# Variants of a minibinder against ribosomal RNA large subunit methyltransferase J

Target, ribosomal RNA large subunit methyltransferase J: MNYSHAFHAGNFADVMKHIVLTRLVEYLKKKDAAFRVIDTHAGIGQYDLTGAIAKRSPEWLDGIGKVLKGGLPQKAQALAKPYLDVIAALNPGDRLETYPGSPLLVRKLFRQQDRLSALELHPEYAERLGKLFEGDVQVRVIHLDGWLALNAHVPPKERRGLVLVDPPFEEQGEFERLVDGLQKAHRKFPGGLYALWYPLKDTRAVHDFVSSLAATGIPRVLRAEISIRLASNPPRLHGSGMILVNPPFTLEGELRVLLPALAQMLGDPGQGRHRLEWIAGEIAPAAAPVATAPAPRVRTGSTGSPRPRKG

Starting binder: MEEFDLYAGNYPEDIERLQKLGASDEILELMLKLINLTDGPPTEEEKAEIERTIARAAELIAELLRQQ

Computed backbone of the complex, before any changes:
């Protein structure tokens, strides 16, 4: 069986992505009310690190393998604990053999009331994912294009949730689809928590993506990145990024601890970098109307959320 | 032979069949919406939305089947 992510499972990008994901899930669990996670590009859910081992240097050695050797600062280690506990439970022996994809990671953190919708388009991957969750009433596996869920699967019935959009970036146009999909989903579910993954490979593409996100007018958009090496020409994967919409009020502080620690541990010597910045803060007062309205709108936004300095 | 009973609630199986028939994204989105709306007891507002969604999906599916 040829699972393309199996060669990447547990790499530095997965570590960053999955630690952030567990912080989001643990936040949602602080209220008794149920939530739904919508995982638009779920994959097969569980990866065999031994069966896909190249005899060379597998990528997970420089990702989760480094984290498991220890050396994260104490506060960063504590924040990563929910992620590390799931990995430990899946690997009770003395070897790292199994790595959880996002749907299994999320499901292992759930309370009884929480629900997962996991979408996968590839028929063999969807079948594997379905078998993984066979009989699990908390998980709905949907064999369908996950981009459609951004228009048609929000808001969830729980009216609380996380929409994780983690596309493979194997086809052109995925940055544009992230922006378009976010706009569609946010219009229908403006209070949703959105997590969009993207690679740091083409710095111009990332710049244009961030500019496009800012131009949408969507408020409370936080950009989080780590880089493990310097950008190059020709472009190569050098970092991992997430756009977080409506992030928990605690997340910025947690990422100020996590991102520099992960960048230092996972980065090439002296080359680890991080970025944490607001693309958009709270909704700004309306600009003067073009035609007929004489007065700006009165703002009634929430308090306590910091505004990005760059706006 | 190609019949769909959208009141039966077998939407994942319906999606499989519709994909094989070349159904548009519009049809498939309506099916995802039905999965969402029928996941648990519906409110009165949701019941009305389910009925509207079924009616629209049935119209598009009928057109798809005529084109086969």
């Amino acid at each position: 069986m040829n699972y393309s992510h199996a060669f990447h499972a547990g790499n530095f990008a997965d570590v960053m992505k999955h630690i952030v994901l567990t912080r989001l899930v643990e936040y949602l669990k602080k209220k008794d009310a149920a939530f739904r996670v919508i995982d638009t590009h779920a994959g097969i859910g569980q990866y065999d690190l031994t069966g896909a081992i190249a005899k060379r240097s597998p990528e997970w050695l420089d990702g989760i393998g480094k984290v498991l050797k220890g050396g994260l600062p104490q506060k960063a280690q504590a924040l990563a604990k929910p992620y590390l506990d799931v990995i430990a439970a899946l690997n009770p022996g003395d070897r790292l053999e199994t790595y959880p994809g996002s749907p299994l990671l999320v499901r292992k953190l759930f309370r009884q009331q929480d629900r997962l919708s996991a979408l996968e388009l590839h028929p063999e991957y969807a079948e594997r994912l379905g078998k993984l969750f066979e009989g699990d009433v908390q998980v709905r596996v949907i064999h369908l294009d996950g981009w459609l869920a951004l228009n048609a699967h929000v808001p969830p019935k729980e009216r609380r949730g996380l929409v994780l959009v983690d596309p493979p970036f194997e086809e052109q146009g995925e940055f544009e689809r992230l922006v378009d999909g976010l706009q569609k989903a946010h219009r229908k579910f403006p209070g949703g928590l959105y997590a969009l993954w993207y690679p740091l490979k083409d710095t111009r593409a990332v710049h244009d993506f961030v500019s496009s996100l800012a131009a949408t007018g969507i408020p409370r958009v936080l950009r989080a990145e780590i880089s493990i090496r310097l950008a190059s020409n020709p472009p190569r994967l050098h970092g991992s990024g997430m756009i977080l919409v409506n992030p928990p009020f605690t997340l910025e502080g947690e990422l100020r601890v996590l991102l520099p620690a992960l960048a230092q541990m996972l980065g090439d010597p002296g080359q680890g970098r991080h970025r944490l910045e607001w693309i958009a803060g709270e909704i700004a007062p309306a600009a003067a109307p073009v035609a007929t309205a004489p007065a700006p709108r009165v703002r009634t936004g929430s308090t306590g959320s910091p505004r990005p300095r760059k706006g | 032979m190609e019949e769909f009973d959208l009141y039966a609630g077998n939407y994942p199986e319906d999606i499989e069949r519709l994909q094989k028939l070349g159904a548009s994204d519009e049809i498939l989105e309506l099916m995802l919406k039905l999965i969402n709306l029928t996941d648990g007891p519906p409110t009165e507002e949701e019941k009305a939305e389910i009925e509207r969604t079924i009616a629209r999906a049935a119209e598009l599916i009928a057109e798809l089947l005529r084109q086969q």

All complexes were modeled, and the binding outcomes drawn from them are predictions rather than measurements.

## Contacts from target H143 to the K157 loop

Given E16D and T53I, predicted binding to the target rose. In helix 1 of the binder, D16 kept the hydrogen bond to target H143 but no longer lay against it as E16 had. Position 53, in helix 3, had no stable target contact before or after. This pointed to the shorter side chain at 16, although the edits were not separated. Both were carried into the running best.

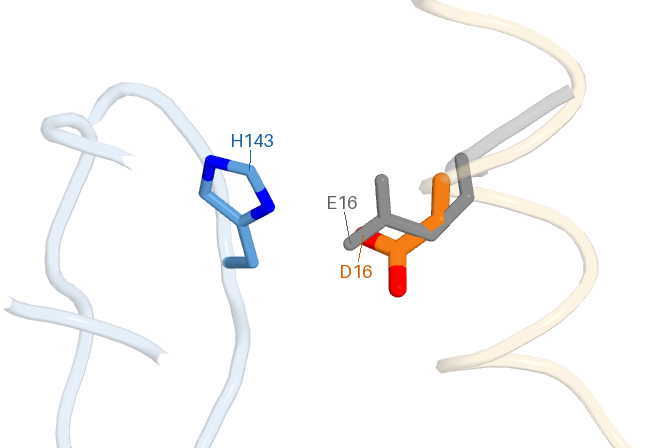
E16D beside target H143, with the old side chain in gray, the new one in orange and the target in blue. In every panel, a dashed line is a polar contact in that particular model; some don't hold up in repeat predictions, and the text doesn't count them.

Under N36W and D39E, predicted affinity moved sharply downward. The tryptophan in binder helix 2 spread across target R36, H153 and P155 to K157, while binder E39 retained the salt bridges to target R36 and R140. However, binder L32 lost its backbone hydrogen bond to target H153, and binder I35 left target I142. The larger side chains may have displaced their neighbors.

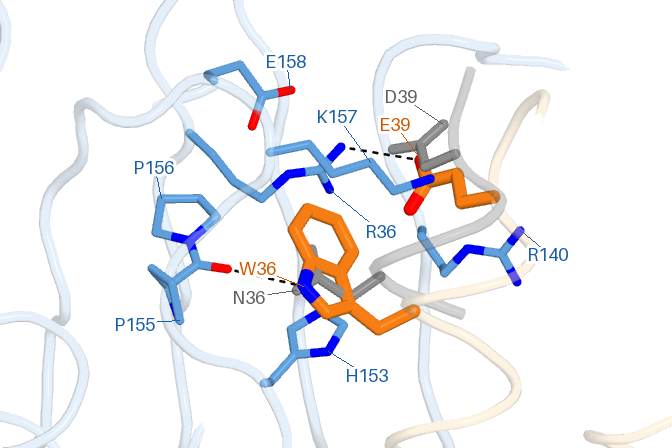
N36W and D39E with target R36, R140, H153 and P155 to E158.

The binder was changed by E29M, with no net effect on predicted binding. Like glutamate, methionine reached from helix 2 to target L148, N151 and A152, but it gave up the hydrogen bond to N151. That bond therefore seemed dispensable when a long side chain covered the same surface. The running best kept E29.

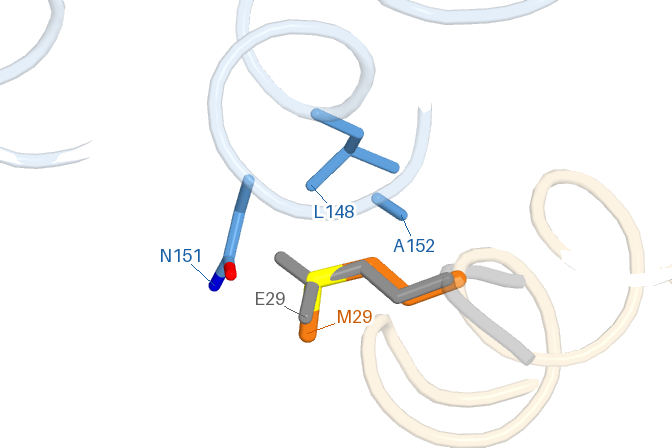
E29M with target L148, N151 and A152.

Modeled next were I15F and L32S, which appeared to impair binding severely. Binder I15 had rested on target L144, and binder L32 on the nonpolar patch of target I142, L144, L148 and A152. The variant could not be placed reliably, so its contacts were unknown. Serine would cover that patch poorly and phenylalanine might crowd its site, but neither effect was isolated.

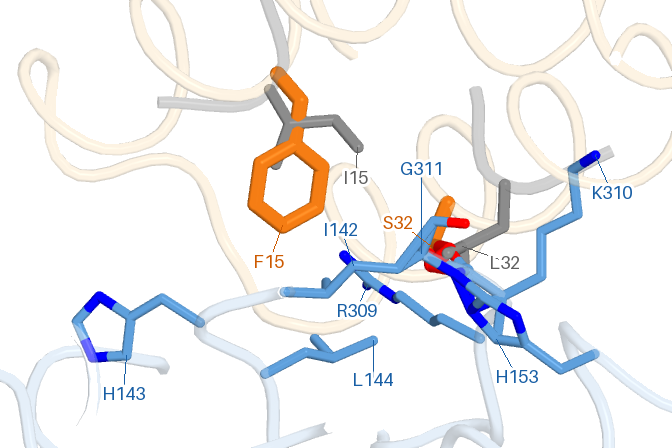
L32S and I15F with target residues including I142, H143, L144 and H153.

Once E29Y and E46D were introduced, the binder was predicted to hold the target far more loosely. Binder Y29 formed a hydrogen bond to target K188 but left target L148, as did binder D25 and L28. In helix 3, D46 preserved the salt bridge to target K157. Uncovering L148 was a plausible cause, though the shorter acid could have contributed.

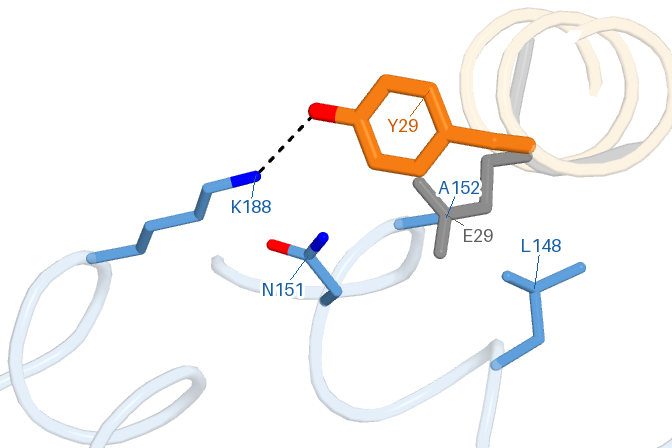
E29Y with target L148, N151, A152 and K188.

Given D16V, predicted binding rose. Valine replaced the hydrogen bond to target H143 with nonpolar contact against the same residue. Together with the E16D variant, this suggested that the site suited a compact side chain and did not require a polar one. V16 joined the running best.

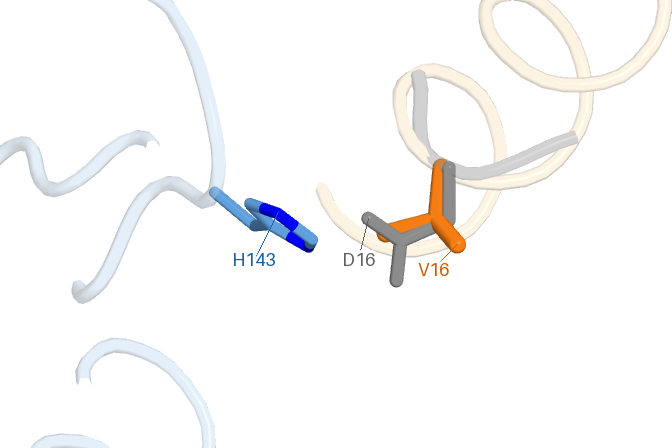
D16V with target H143.

## Helix 2 and the adjoining helix 1 and loop

Under N36E, computed affinity fell steeply. Binder N36 had formed hydrogen bonds to the backbone of target P155 and K157. Glutamate kept only the K157 bond and brought a negative charge near target E158, while the backbone bond between binder L32 and target H153 disappeared. Unlike an amide, a carboxylate cannot donate a hydrogen bond, which probably compounded the repulsion.

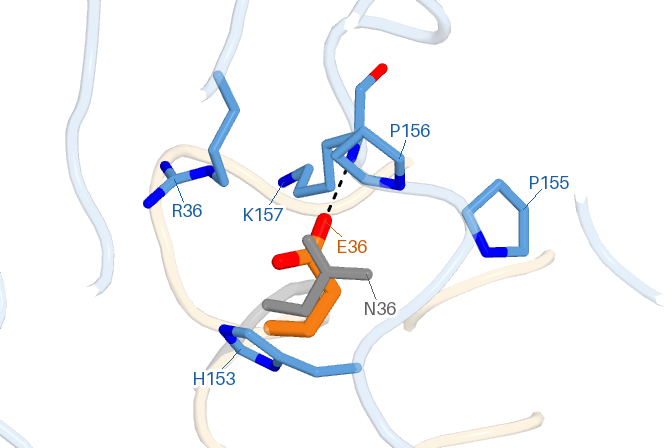
N36E with target R36, H153 and P155 to K157.

The binder was changed by D25S and L32H, and a large predicted impairment followed. Binder D25 had lain against target L148, alongside the nonpolar contacts of binder L32. No dependable bound arrangement emerged for the variant. A polar imidazole may have suited the leucine's site poorly, but the share due to D25S was unresolved.

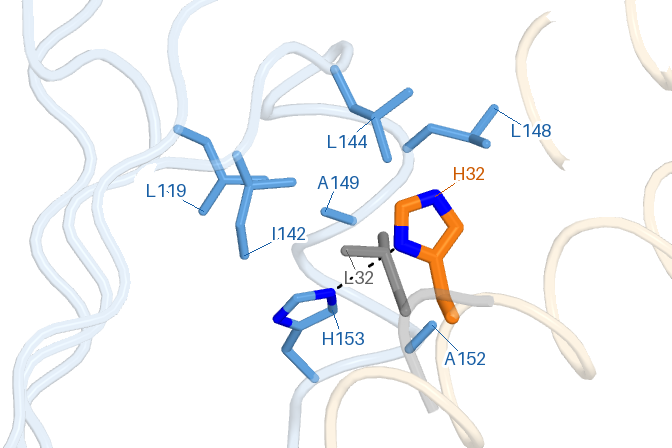
L32H with target L119, I142, L144, L148, A149, A152 and H153.

Q19M and E29V were modeled together and appeared to impair binding. Binder M19, in helix 1, touched target H143 and L144 but lacked the glutamine's hydrogen bond to the H143 backbone. Binder V29 still met target L148 and A152 but no longer reached N151. Either loss could have mattered, as could the accompanying loss of the bond from binder N36 to the target K157 backbone.

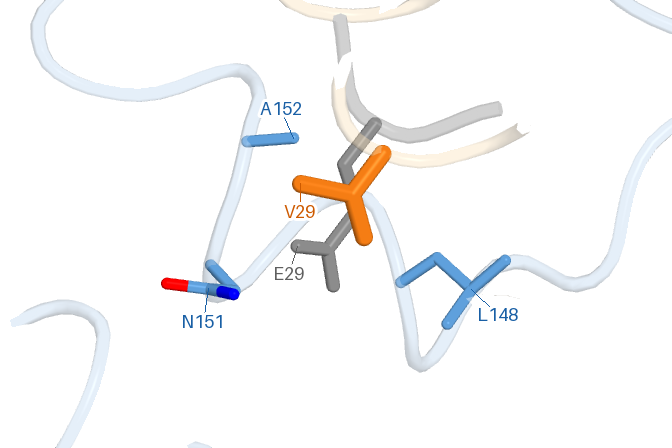
E29V with target L148, N151 and A152.

With L28V in place, the binder was expected to bind much more loosely. Leucine in helix 2 had spanned target L144 and L148, whereas valine reached only L144. Binder I15 and Q19 also came away from L144, and Q19 lost its bond to the target H143 backbone. Leucine's extra length thus seemed to help seat both helices.

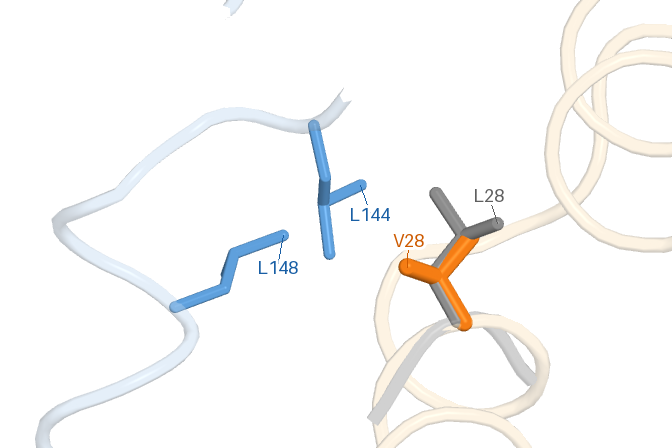
L28V with target L144 and L148.

Given I15K, predicted binding dropped sharply. The isoleucine had made hydrophobic contact with target L144, and the lysine variant's position on the target was uncertain. The likely cost was placing a charged, flexible side chain against a nonpolar surface.

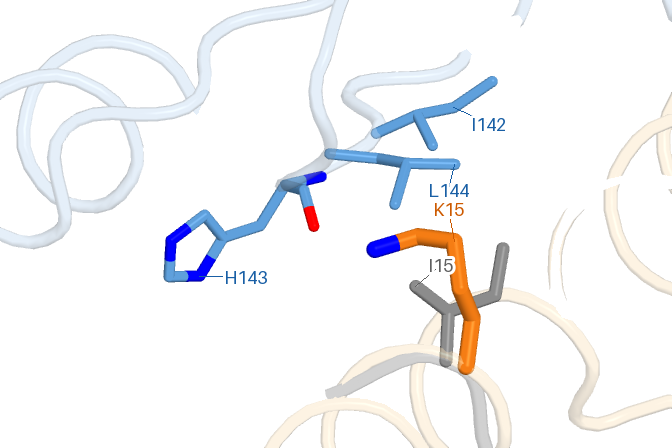
I15K, laid onto the earlier design's pose, with target I142, H143 and L144.

Under N36E and D39A, modeled affinity moved far downward. No trustworthy complex was obtained, but alanine could not replace the salt bridges from binder loop residue D39 to target R36 and R140. Because N36E had been very damaging alone, the separate value of those bridges remained unknown.

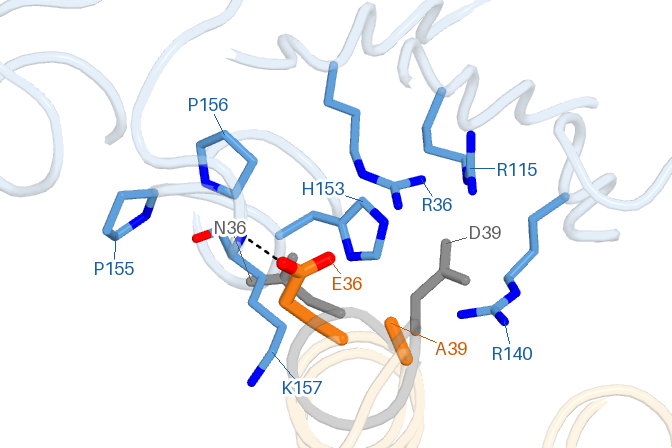
N36E and D39A with target residues including R36, R140, H153 and P155 to K157.

The binder was altered by E29S and N36Q, and the predicted result was weaker binding. Binder S29 only grazed target L148 and A152. Binder Q36 kept the bond to the target K157 backbone but bonded to the backbone of H153 in place of P155. Reduced coverage at 29, an overlong amide at 36, or both may have been responsible.

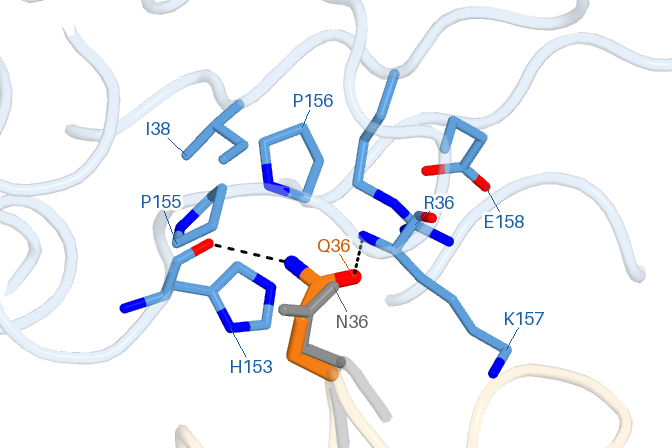
N36Q with target residues including H153 and P155 to E158.

When G40E was modeled, it appeared to impair binding. The binder's loop glycine had scarcely met target K157, whereas glutamate lay against it and gained a backbone hydrogen bond. These added contacts did not explain the decline. The loop may have needed glycine's flexibility, or the new charge may have been unfavorable near target E158.

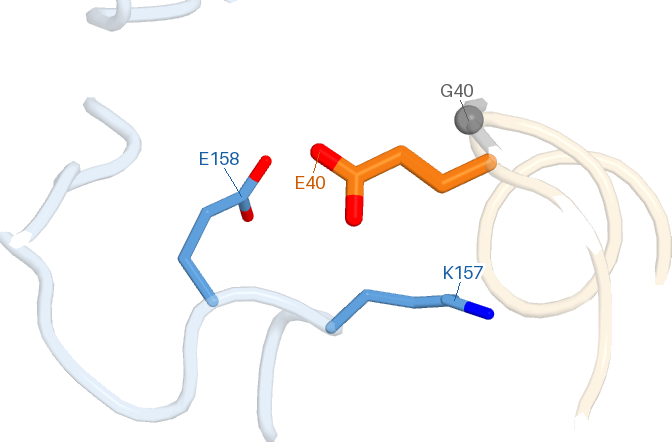
G40E with target K157 and E158.

## The target strand around R140 and I142

Once P12I was introduced, the binder was predicted to bind more tightly. Proline in helix 1 had only brushed target V141, while isoleucine settled against target R140 and I142. The branched hydrocarbon probably extended the nonpolar interface along this strand, and removing proline may also have steadied the helix. I12 was carried into the running best.

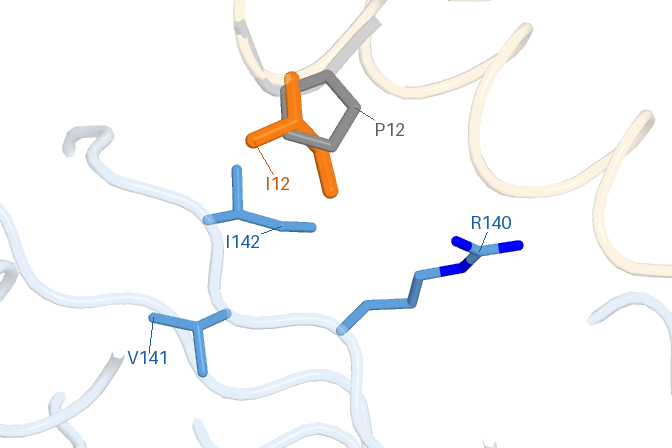
P12I with target R140, V141 and I142.

Given L32E, computed binding dropped steeply. Binder L32 had nestled among target I142, L144, L148, A149, A152 and H153, and the variant yielded no well-defined complex. Burying a carboxylate there would be costly. A need for a nonpolar residue also fitted the serine and histidine variants, and here position 32 was changed alone.

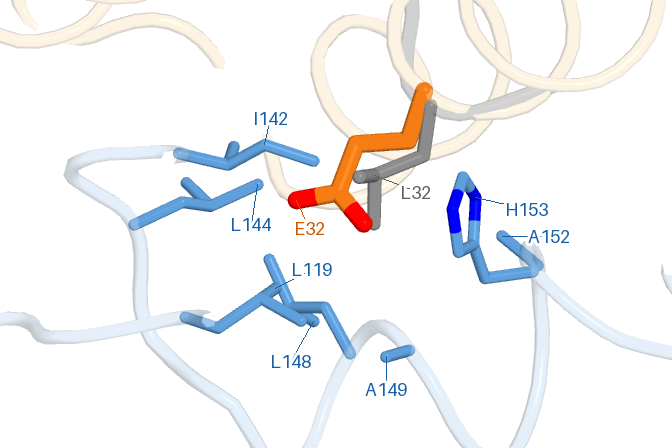
L32E, laid onto the earlier design's pose, with target L119, I142, L144, L148, A149, A152 and H153.

Under I35V, predicted affinity stayed about level. The smaller helix 2 residue remained against target H153 but lost I142, while binder L32 gained contact with target L119. The trimmed edge may have been unimportant, or offset by that gain. The running best kept I35.

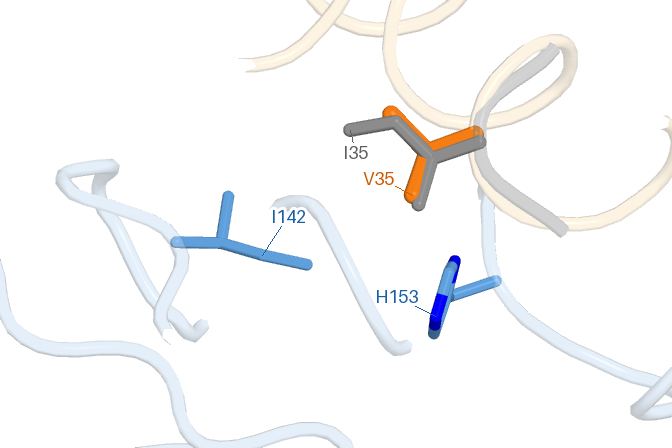
I35V with target I142 and H153.

## The interface as a whole

The best design overall carried P12I, E16V (by way of D16) and T53I, and its predicted binding was far better than that of the starting binder.

Final binder: MEEFDLYAGNYIEDIVRLQKLGASDEILELMLKLINLTDGPPTEEEKAEIERIIARAAELIAELLRQQ

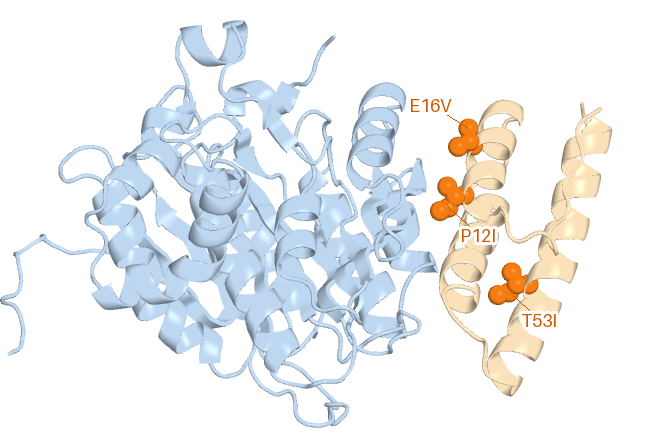
The whole final complex, with the target in pale blue, the binder in pale orange and side chains that differ from the start as orange spheres.

The predictions favored hydrophobic coverage of target I142, L144, L148 and A152 by binder I15, L28 and L32, extended by isoleucine at 12 and a compact valine at 16 against target H143. Binder position 29 accepted a long, flexible glutamate or methionine, and position 35 either isoleucine or valine.

Around this core, the favored binder kept N36 for hydrogen bonds to the target's loop backbone, and glycine at 40. It also retained Q19 against the target H143 backbone, D39 opposite target R36 and R140, and E46 opposite target K157, although these were never edited alone.

The predictions argued against lysine at binder position 15, shortening L28, and glutamate at 32, 36 or 40. Less directly, from paired edits, they disfavored other polar residues at 32, larger residues at 36, and short or aromatic ones at 29.